The target is a STAS domain-containing protein from Umezawaea. The site is a stretch of β-sheet near its N-terminus, together with neighbouring loops and helices.

Target sequence: MLITSGADLLLSVDHTPTATIVTVSGELDATAAQDLEDHLDHVDTDRGVMVLDLTGVTFCDSVGLASLLDVNRRGIDLRVVGSRQVARTVTLAGMDSEVPLFGSVSDATGRRTRRLVPSP

Starting nanobody: QVQLVESGGGLVQAGGSLRLSCAASGFTDDNYGLGWYRQAPGKEREFVAAIRWSKGSTYYADSVKGRFTISRDNAKNTVYLQMNSLKPEDTAVYYCAVWYVVRSSPPEYNDYWGQGTQVTVSS

Folding the sequences together gives this model.
């Protein structure tokens, strides 16, 4: 059995007034995605919004990505900023209507959660 | 105590180059990464580049790939960001930060950031 123990992810956490921003770099295979999910369970989301910045992800597979994106079931508002590789994987796996990627962290944090009160 | 000190920022014309440095101290092992964020006025900090210290693996945001190069000097405990073909949209405060190796790191995260260095790219 070959284990891809050399496929390390780097993670950085930034707690801002608008969101908790988790930035990820590296290769996001299924094993790495599981490791990342375990770490995300320990990240405090002060405002209930997490921005997952995957712009540093150089590779991902659809199984790992799908599992990671189900994090939203933990009762937080999860927003995703993708690299070109992540965007391509979402498209090839047919997830692009179900996982809208934001163009930047600022776009992800500038968007309101789904409004319950319409603007005039 | 981990300390990060950035330097190398300044004013440069579009198309020009700058080299940022991040001197790191206080680490007890080499099981970490260092990287750069940037923050333009009115925006959140965004990822620029990161390097895994022990392995030297490098990672870049799509917006800077091919223009910026991150590197390290182990003897000086310093990470560099070489920024070429600079554009006005690269104008920001650049921060050096610690990056944790997910598989190897404990779940406790300390926010170690430098003070930032201003990069201004004039058109």
């Amino acid at each position: 059995m070959l284990i891809t123990s050399g496929a390390d992810l780097l993670l950085s956490v930034d707690h801002t007034p608008t969101a908790t921003i988790v930035t990820v770099s590296g290769e996001l295979d299924a094993t790495a995605a599981q490791d990342l999910e375990d770490h995300l369970d320990h990240v405090d989301t002060d405002r209930g919004v997490m921005v997952l910045d995957l712009t540093g992800v150089t590779f991902c597979d659809s199984v790992g990505l799908a599992s990671l994106l189900d994090v939203n079931r933990r009762g937080i508002d999860l927003r995703v900023v993708g690299s070109r590789q992540v965007a391509r994987t979402v498209t090839l796996a047919g997830m692009d209507s179900e996982v809208p990627l934001f163009g930047s962290v600022s776009d992800a944090t500038g968007r309101r959660t789904r409004r319950l009160v319409p603007s005039p | 105590q981990v300390q990060l000190v950035e330097s190398g920022g300044g004013l440069v014309q579009a198309g020009g180059s700058l080299r940022l440095s991040c001197a790191a101290s206080g680490f007890t092992d080499d099981n970490y990464g260092l990287g750069w964020y940037r923050q333009a006025p009115g925006k959140e900090r965004e990822f620029v580049a990161a390097i895994r210290w022990s392995k030297g693996s490098t990672y870049y945001a799509d917006s800077v790939k091919g223009r910026f190069t991150i590197s390290r000097d182990n003897a000086k405990n310093t990470v560099y960001l070489q920024m070429n073909s600079l554009k006005p949209e690269d104008t920001a405060v650049y921060y050096c930060a610690v990056w944790y190796v997910v598989r190897s790191s404990p779940p406790e995260y300390n926010d170690y950031w430098g003070q930032g260095t201003q990069v201004t790219v004039s058109s």

Numbering runs sequentially along each chain, without an antibody scheme. Every structure and outcome here is computed, and none is measured.

At the start, the binder's CDR3 pairs its backbone with target L9 and L11, CDR2 meets target D8 and L10, and the framework lies across the sheet. Each step modifies the incumbent, the best design so far, and only improvements are carried forward.

## Step 1: V98Y, W99H

What happens when CDR3 takes V98Y and W99H?

Result: The modelled interaction gets stronger, and both substitutions enter the incumbent. H99 keeps tryptophan's contacts with target L10, L11 and S12 but gives up T23, V24 and S25. Y98, like valine, only grazes target S12. A smaller ring at 99 may fit the sheet better, though neither substitution is tested alone.

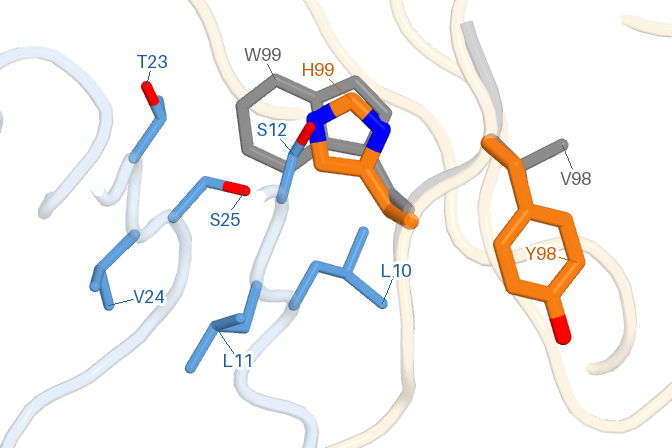
W99H and V98Y near target L10–S12 and T23–S25, with old side chains gray, new ones orange and target residues blue. Each close-up shows one of several predicted models, with close polar atoms joined by dashes; the description keeps to bonds found in a majority of the models.

## Step 2: Y59M, V101W

How does Y59M in CDR2 fare with V101W in CDR3?

Result: The modelled interaction weakens. M59 still lies against target L10, S25 and G26 but cannot supply tyrosine's hydrogen bond to the target D8 backbone. That loss may outweigh the gains, which include W101 settling against target L10.

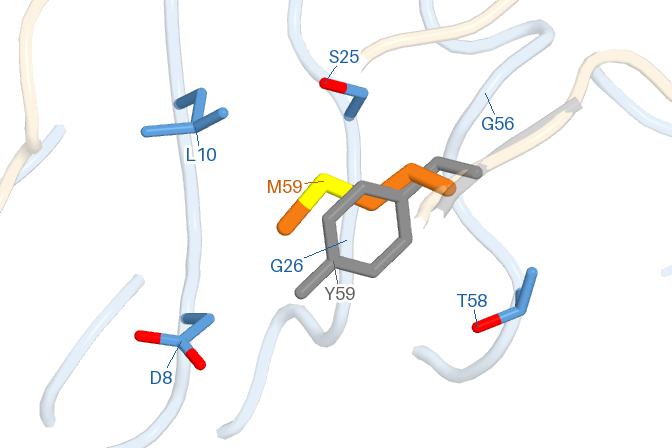
Y59M beside target D8, L10, S25 and G26.

## Step 3: G33D, Y109R

What do two new charges do, G33D in CDR1 and Y109R in CDR3?

Result: The modelled interaction gets much weaker, and the binder cannot be placed reliably. G33 sat near target L10, while Y109 met target L11, V13, H39 and V43. These largely nonpolar surroundings may tolerate charge poorly.

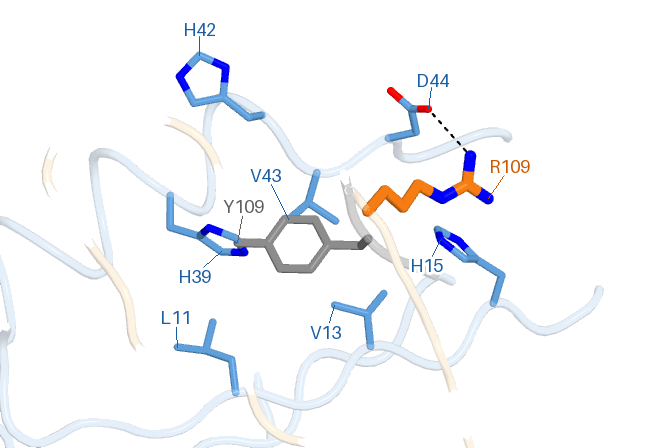
Y109R with target L11, V13, H39 and V43.

## Step 4: H99F, S105P

Does it matter if CDR3 receives H99F and S105P?

Result: The modelled interaction is essentially unchanged, so the incumbent stays. F99 covers target L10, L11 and S12 as histidine did, and position 105 still just brushes target H39. Ring size may matter more than polarity at 99.

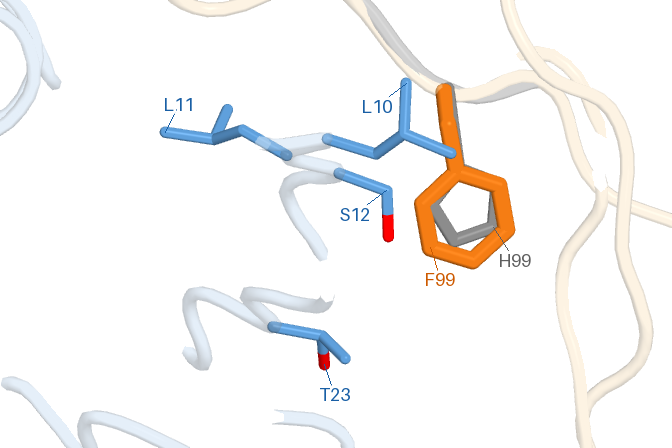
H99F beside target L10–S12 and T23.

## Step 5: H99W, P106T

What if H99W restores tryptophan to CDR3, alongside P106T?

Result: A weaker modelled interaction follows. W99 reaches target T23 and V24 again, but T106 largely loses proline's contact with target helix residues D38, H39 and H42. Either the bigger ring or the uncovered helix could be responsible.

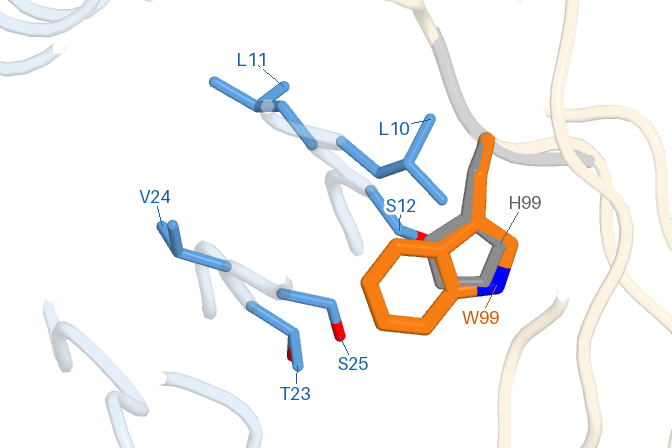
H99W near target L10–S12 and T23–S25.

## Step 6: G33I, Y98V

Where do G33I in CDR1 and Y98V in CDR3 lead?

Result: The modelled interaction weakens sharply, leaving no trustworthy arrangement to inspect. G33 and Y98 only skimmed target L10 and S12, respectively. Together with step 3, this suggests that position 33 has little room for a side chain, although Y98V may contribute.

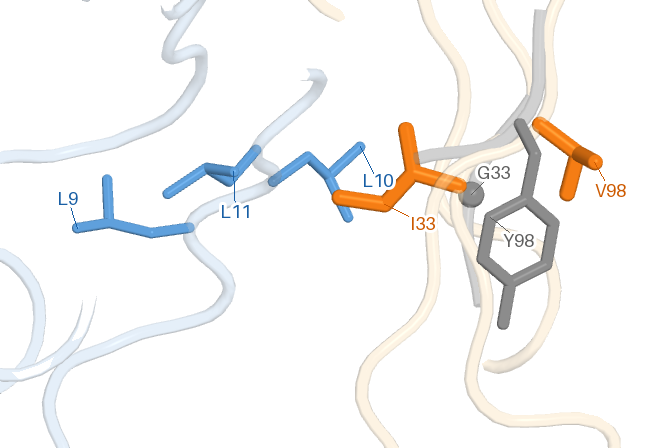
G33I and Y98V laid onto the earlier design's pose, near target L9–L11.

## Step 7: S104G, Y109M

How does CDR3 respond to S104G and Y109M?

Result: The modelled interaction strengthens, making this the incumbent. M109 rests against target H39 and H42, giving up tyrosine's hydrogen bond to H39 and its contacts with L11, V13 and V43. G104 lies lightly by target D35 and H39, and binder V102 gains target L36. Flexible methionine and glycine may let the loop settle along the helix.

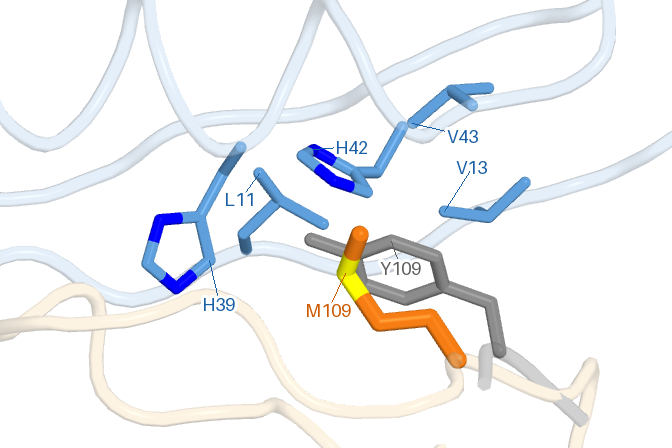
Y109M among target L11, V13, H39, H42 and V43.

## Step 8: A50R, K55L

What if A50R and K55L relocate a positive charge within CDR2?

Result: The modelled interaction becomes far weaker, and the binder shifts. L55 loses lysine's salt bridge to target D8 and hydrogen bond to the G6 backbone. R50 presses against target L10, while framework contacts with target T23, S106 and T109 are lost. Both crowding and the missing salt bridge are plausible causes.

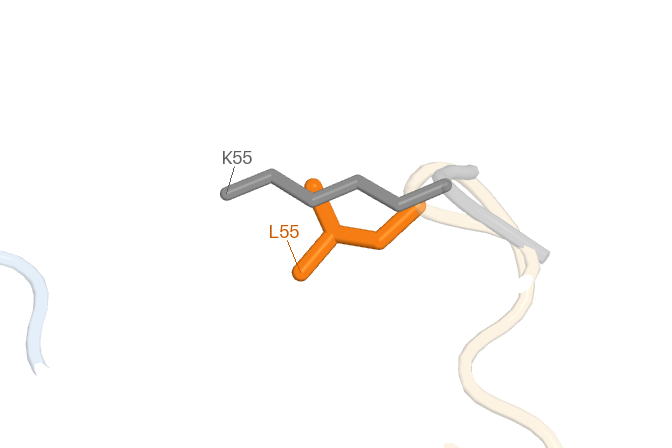
K55L, with the old binder laid onto the new pose and no target residue close enough to draw.

## Step 9: Y59A, D111G

What comes of trimming CDR2 with Y59A and CDR3 with D111G?

Result: The modelled interaction is much weaker, with the binder's position uncertain. Y59 covered target L10, S25 and G26, while D111 lay along target V13–H15 and hydrogen-bonded to H15. Such small replacements probably leave both patches unsupported.

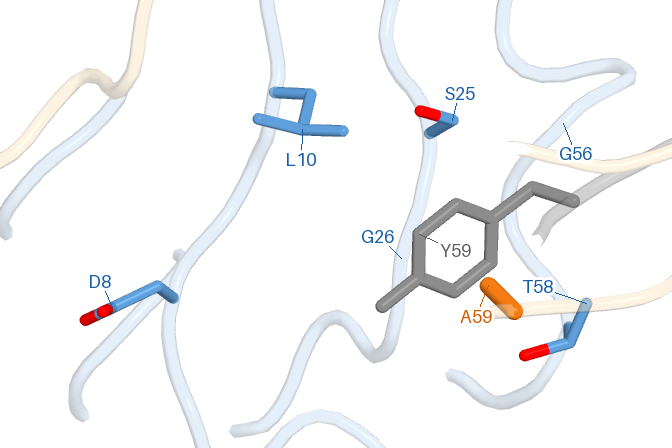
Y59A with target D8, L10, S25 and G26.

## Step 10: Y100F, R103H

What is the effect of Y100F and R103H in CDR3?

Result: The modelled interaction gets weaker. F100 preserves the backbone hydrogen bond to target L11, and position 103 makes only glancing contacts before and after, so local changes explain little. Elsewhere, binder P106 loses target D38, and binder D111 loses its bond to the target H15 side chain.

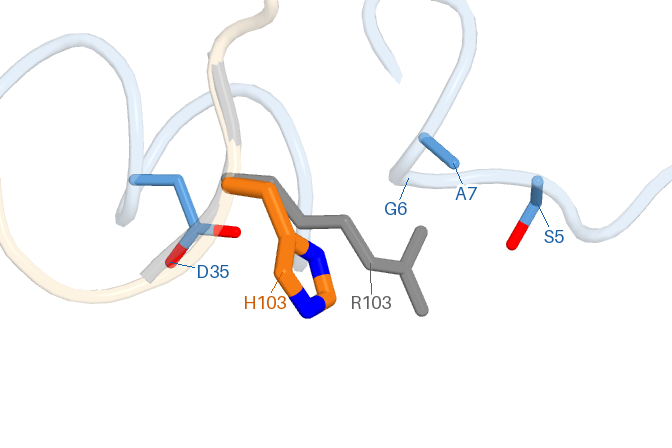
R103H near target S5–A7 and D35.

## Step 11: Y98V, D111S

How do the smaller side chains of Y98V and D111S serve CDR3?

Result: The modelled interaction weakens greatly. S111 hydrogen-bonds to the target V13 backbone but lacks aspartate's bonds to target H15. Position 98 stays marginal to the interface. Serine may be too short to reach H15, though valine could also alter the loop's support.

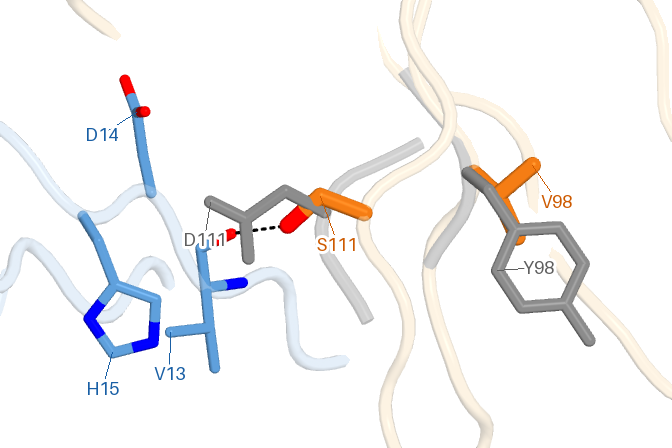
D111S and Y98V with target V13–H15.

## Step 12: H99R, G104S

What follows from H99R and G104S in CDR3?

Result: A far weaker modelled interaction emerges. R99 adds hydrogen bonds to target S25 and the L10 and T23 backbones but leaves S12, and S104 makes no lasting contact. Binder R45 loses its salt bridge to target D14, and binder V102 loses packing with target L36 and H39. Accommodating the long, charged arginine may disturb the wider interface.

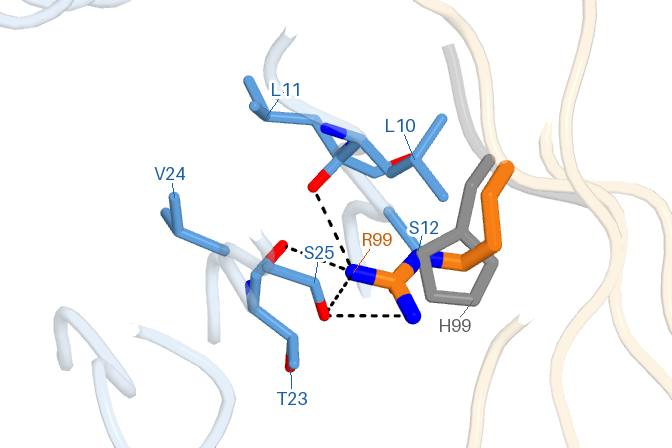
H99R beside target L10–S12 and T23–S25.

## Step 13: A50S, R52H

What do A50S and R52H do in CDR2?

Result: The modelled interaction gets stronger, and the incumbent takes both. S50 hydrogen-bonds to target S25, which alanine merely brushed. H52 keeps contact with target L10 but gives up the salt bridge to D8. The small hydroxyl plausibly suits this polar spot, but its contribution is not isolated.

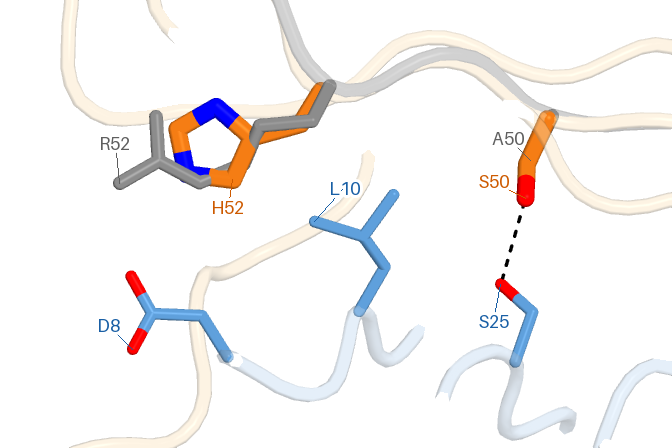
R52H and A50S near target D8, L10 and S25.

## Step 14: Y98R, V102I

How does the design fare with Y98R and V102I in CDR3?

Result: Its modelled interaction weakens. I102 retains valine's contacts and adds a backbone hydrogen bond to target H39, while R98 remains peripheral. The cost may be indirect, since binder Y37 loses its bond to target S12 and binder F47 loses target S25.

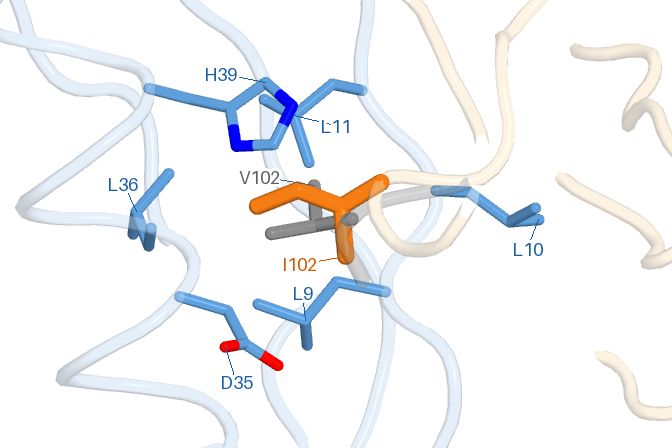
V102I among target L9–L11, D35, L36 and H39.

## Step 15: P106V, D111L

What if P106V and D111L put branched hydrophobic residues in CDR3?

Result: The modelled interaction comes out weaker. V106 maintains proline's helix contacts, but L111 touches only target V13. Leucine removes a like-charge pairing with target D14, yet losing the hydrogen bonds to target H15 may cost more.

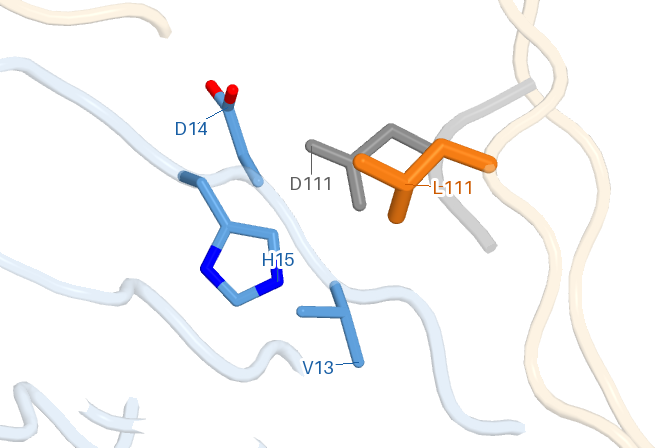
D111L beside target V13–H15.

## Step 16: S50H, P107Q

What happens with S50H in CDR2 and P107Q in CDR3?

Result: The modelled interaction gets far weaker, and no dependable complex is predicted. S50 bonded to target S25, whereas P107 scarcely met target H39. As in step 8, a large residue at 50 may crowd the sheet.

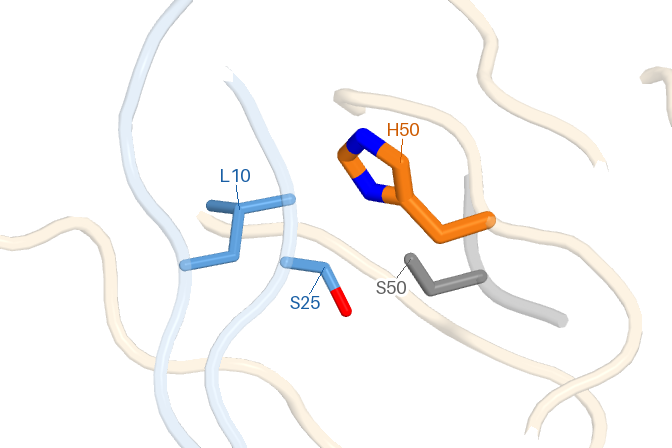
S50H with target L10 and S25.

## Step 17: S50G, I51T

And if CDR2 shrinks through S50G and I51T?

Result: The modelled interaction grows weaker. G50 cannot make serine's hydrogen bond to target S25, while position 51 still only grazes target L10. The missing hydroxyl is a likely cause, though threonine could also affect the binder's own packing.

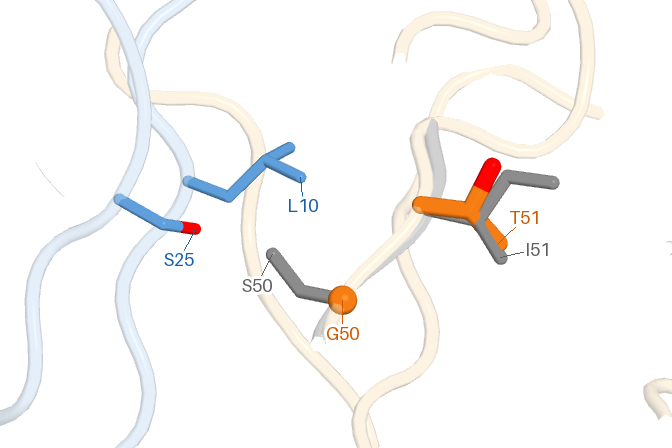
S50G and I51T near target L10 and S25.

## Step 18: V102R, P106M

How do the longer side chains of V102R and P106M behave in CDR3?

Result: They weaken the modelled interaction. R102 keeps the backbone bond to target L9 but loses packing with L9, D35 and L36. M106 no longer holds target D38, H39 or H42. Compact nonpolar residues seem better matched to this surface.

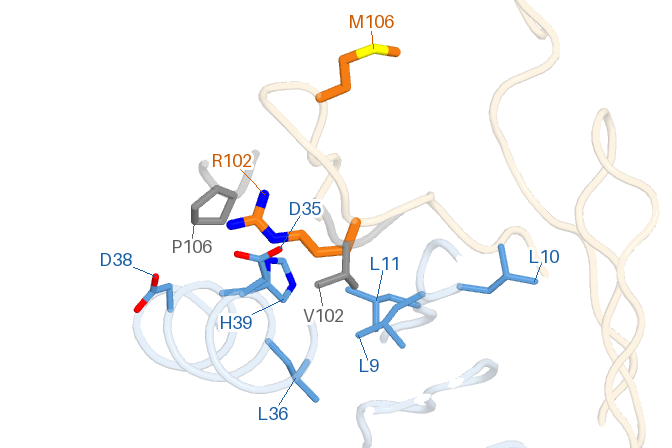
V102R and P106M with target L9–L11, D35, L36, D38 and H39.

## The resulting design

The best design comes from step 13 and carries A50S, R52H, V98Y, W99H, S104G and Y109M. Its modelled interaction is far stronger than the starting nanobody's, and its interface is confidently predicted.

Final sequence: QVQLVESGGGLVQAGGSLRLSCAASGFTDDNYGLGWYRQAPGKEREFVASIHWSKGSTYYADSVKGRFTISRDNAKNTVYLQMNSLKPEDTAVYYCAYHYVVRGSPPEMNDYWGQGTQVTVSS

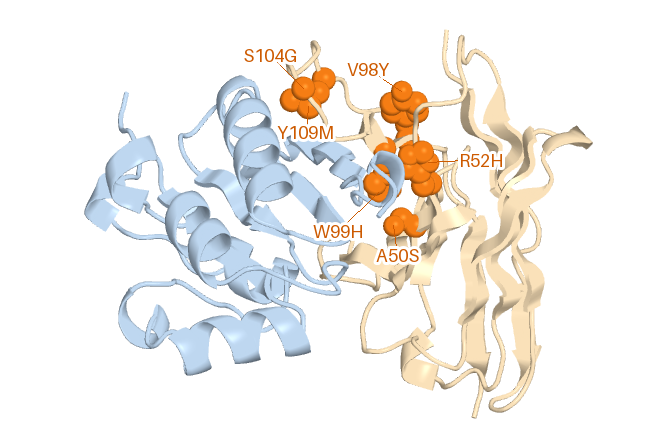
The whole final complex, with the target pale blue, the binder pale orange and side chains that differ from the start as orange spheres.

## What this target wants

Because substitutions came in pairs, individual preferences are inferences. Around target L10 and S25, the predictions favor a binder with serine at 50, tyrosine at 59 and a single ring at 99, accompanied by H52 and Y98. Along the target helix bearing H39, they favor compact nonpolar residues at binder 102 and 106, with flexible G104 and M109.

The favored polar anchors are binder K55 opposite target D8 and binder D111 opposite target H15. The backbone at binder 100 and 102 pairs with target L11 and L9, while framework Y37, E44, R45, F47, D62 and W113, never varied, supply further contacts.

The predictions disfavor a side chain at binder 33, bulk at 50, tryptophan or arginine at 99, arginine at 102, and removal of the polar groups at 55, 59 and 111. Overall, they favor a close fit that preserves these anchors over simply adding contacts.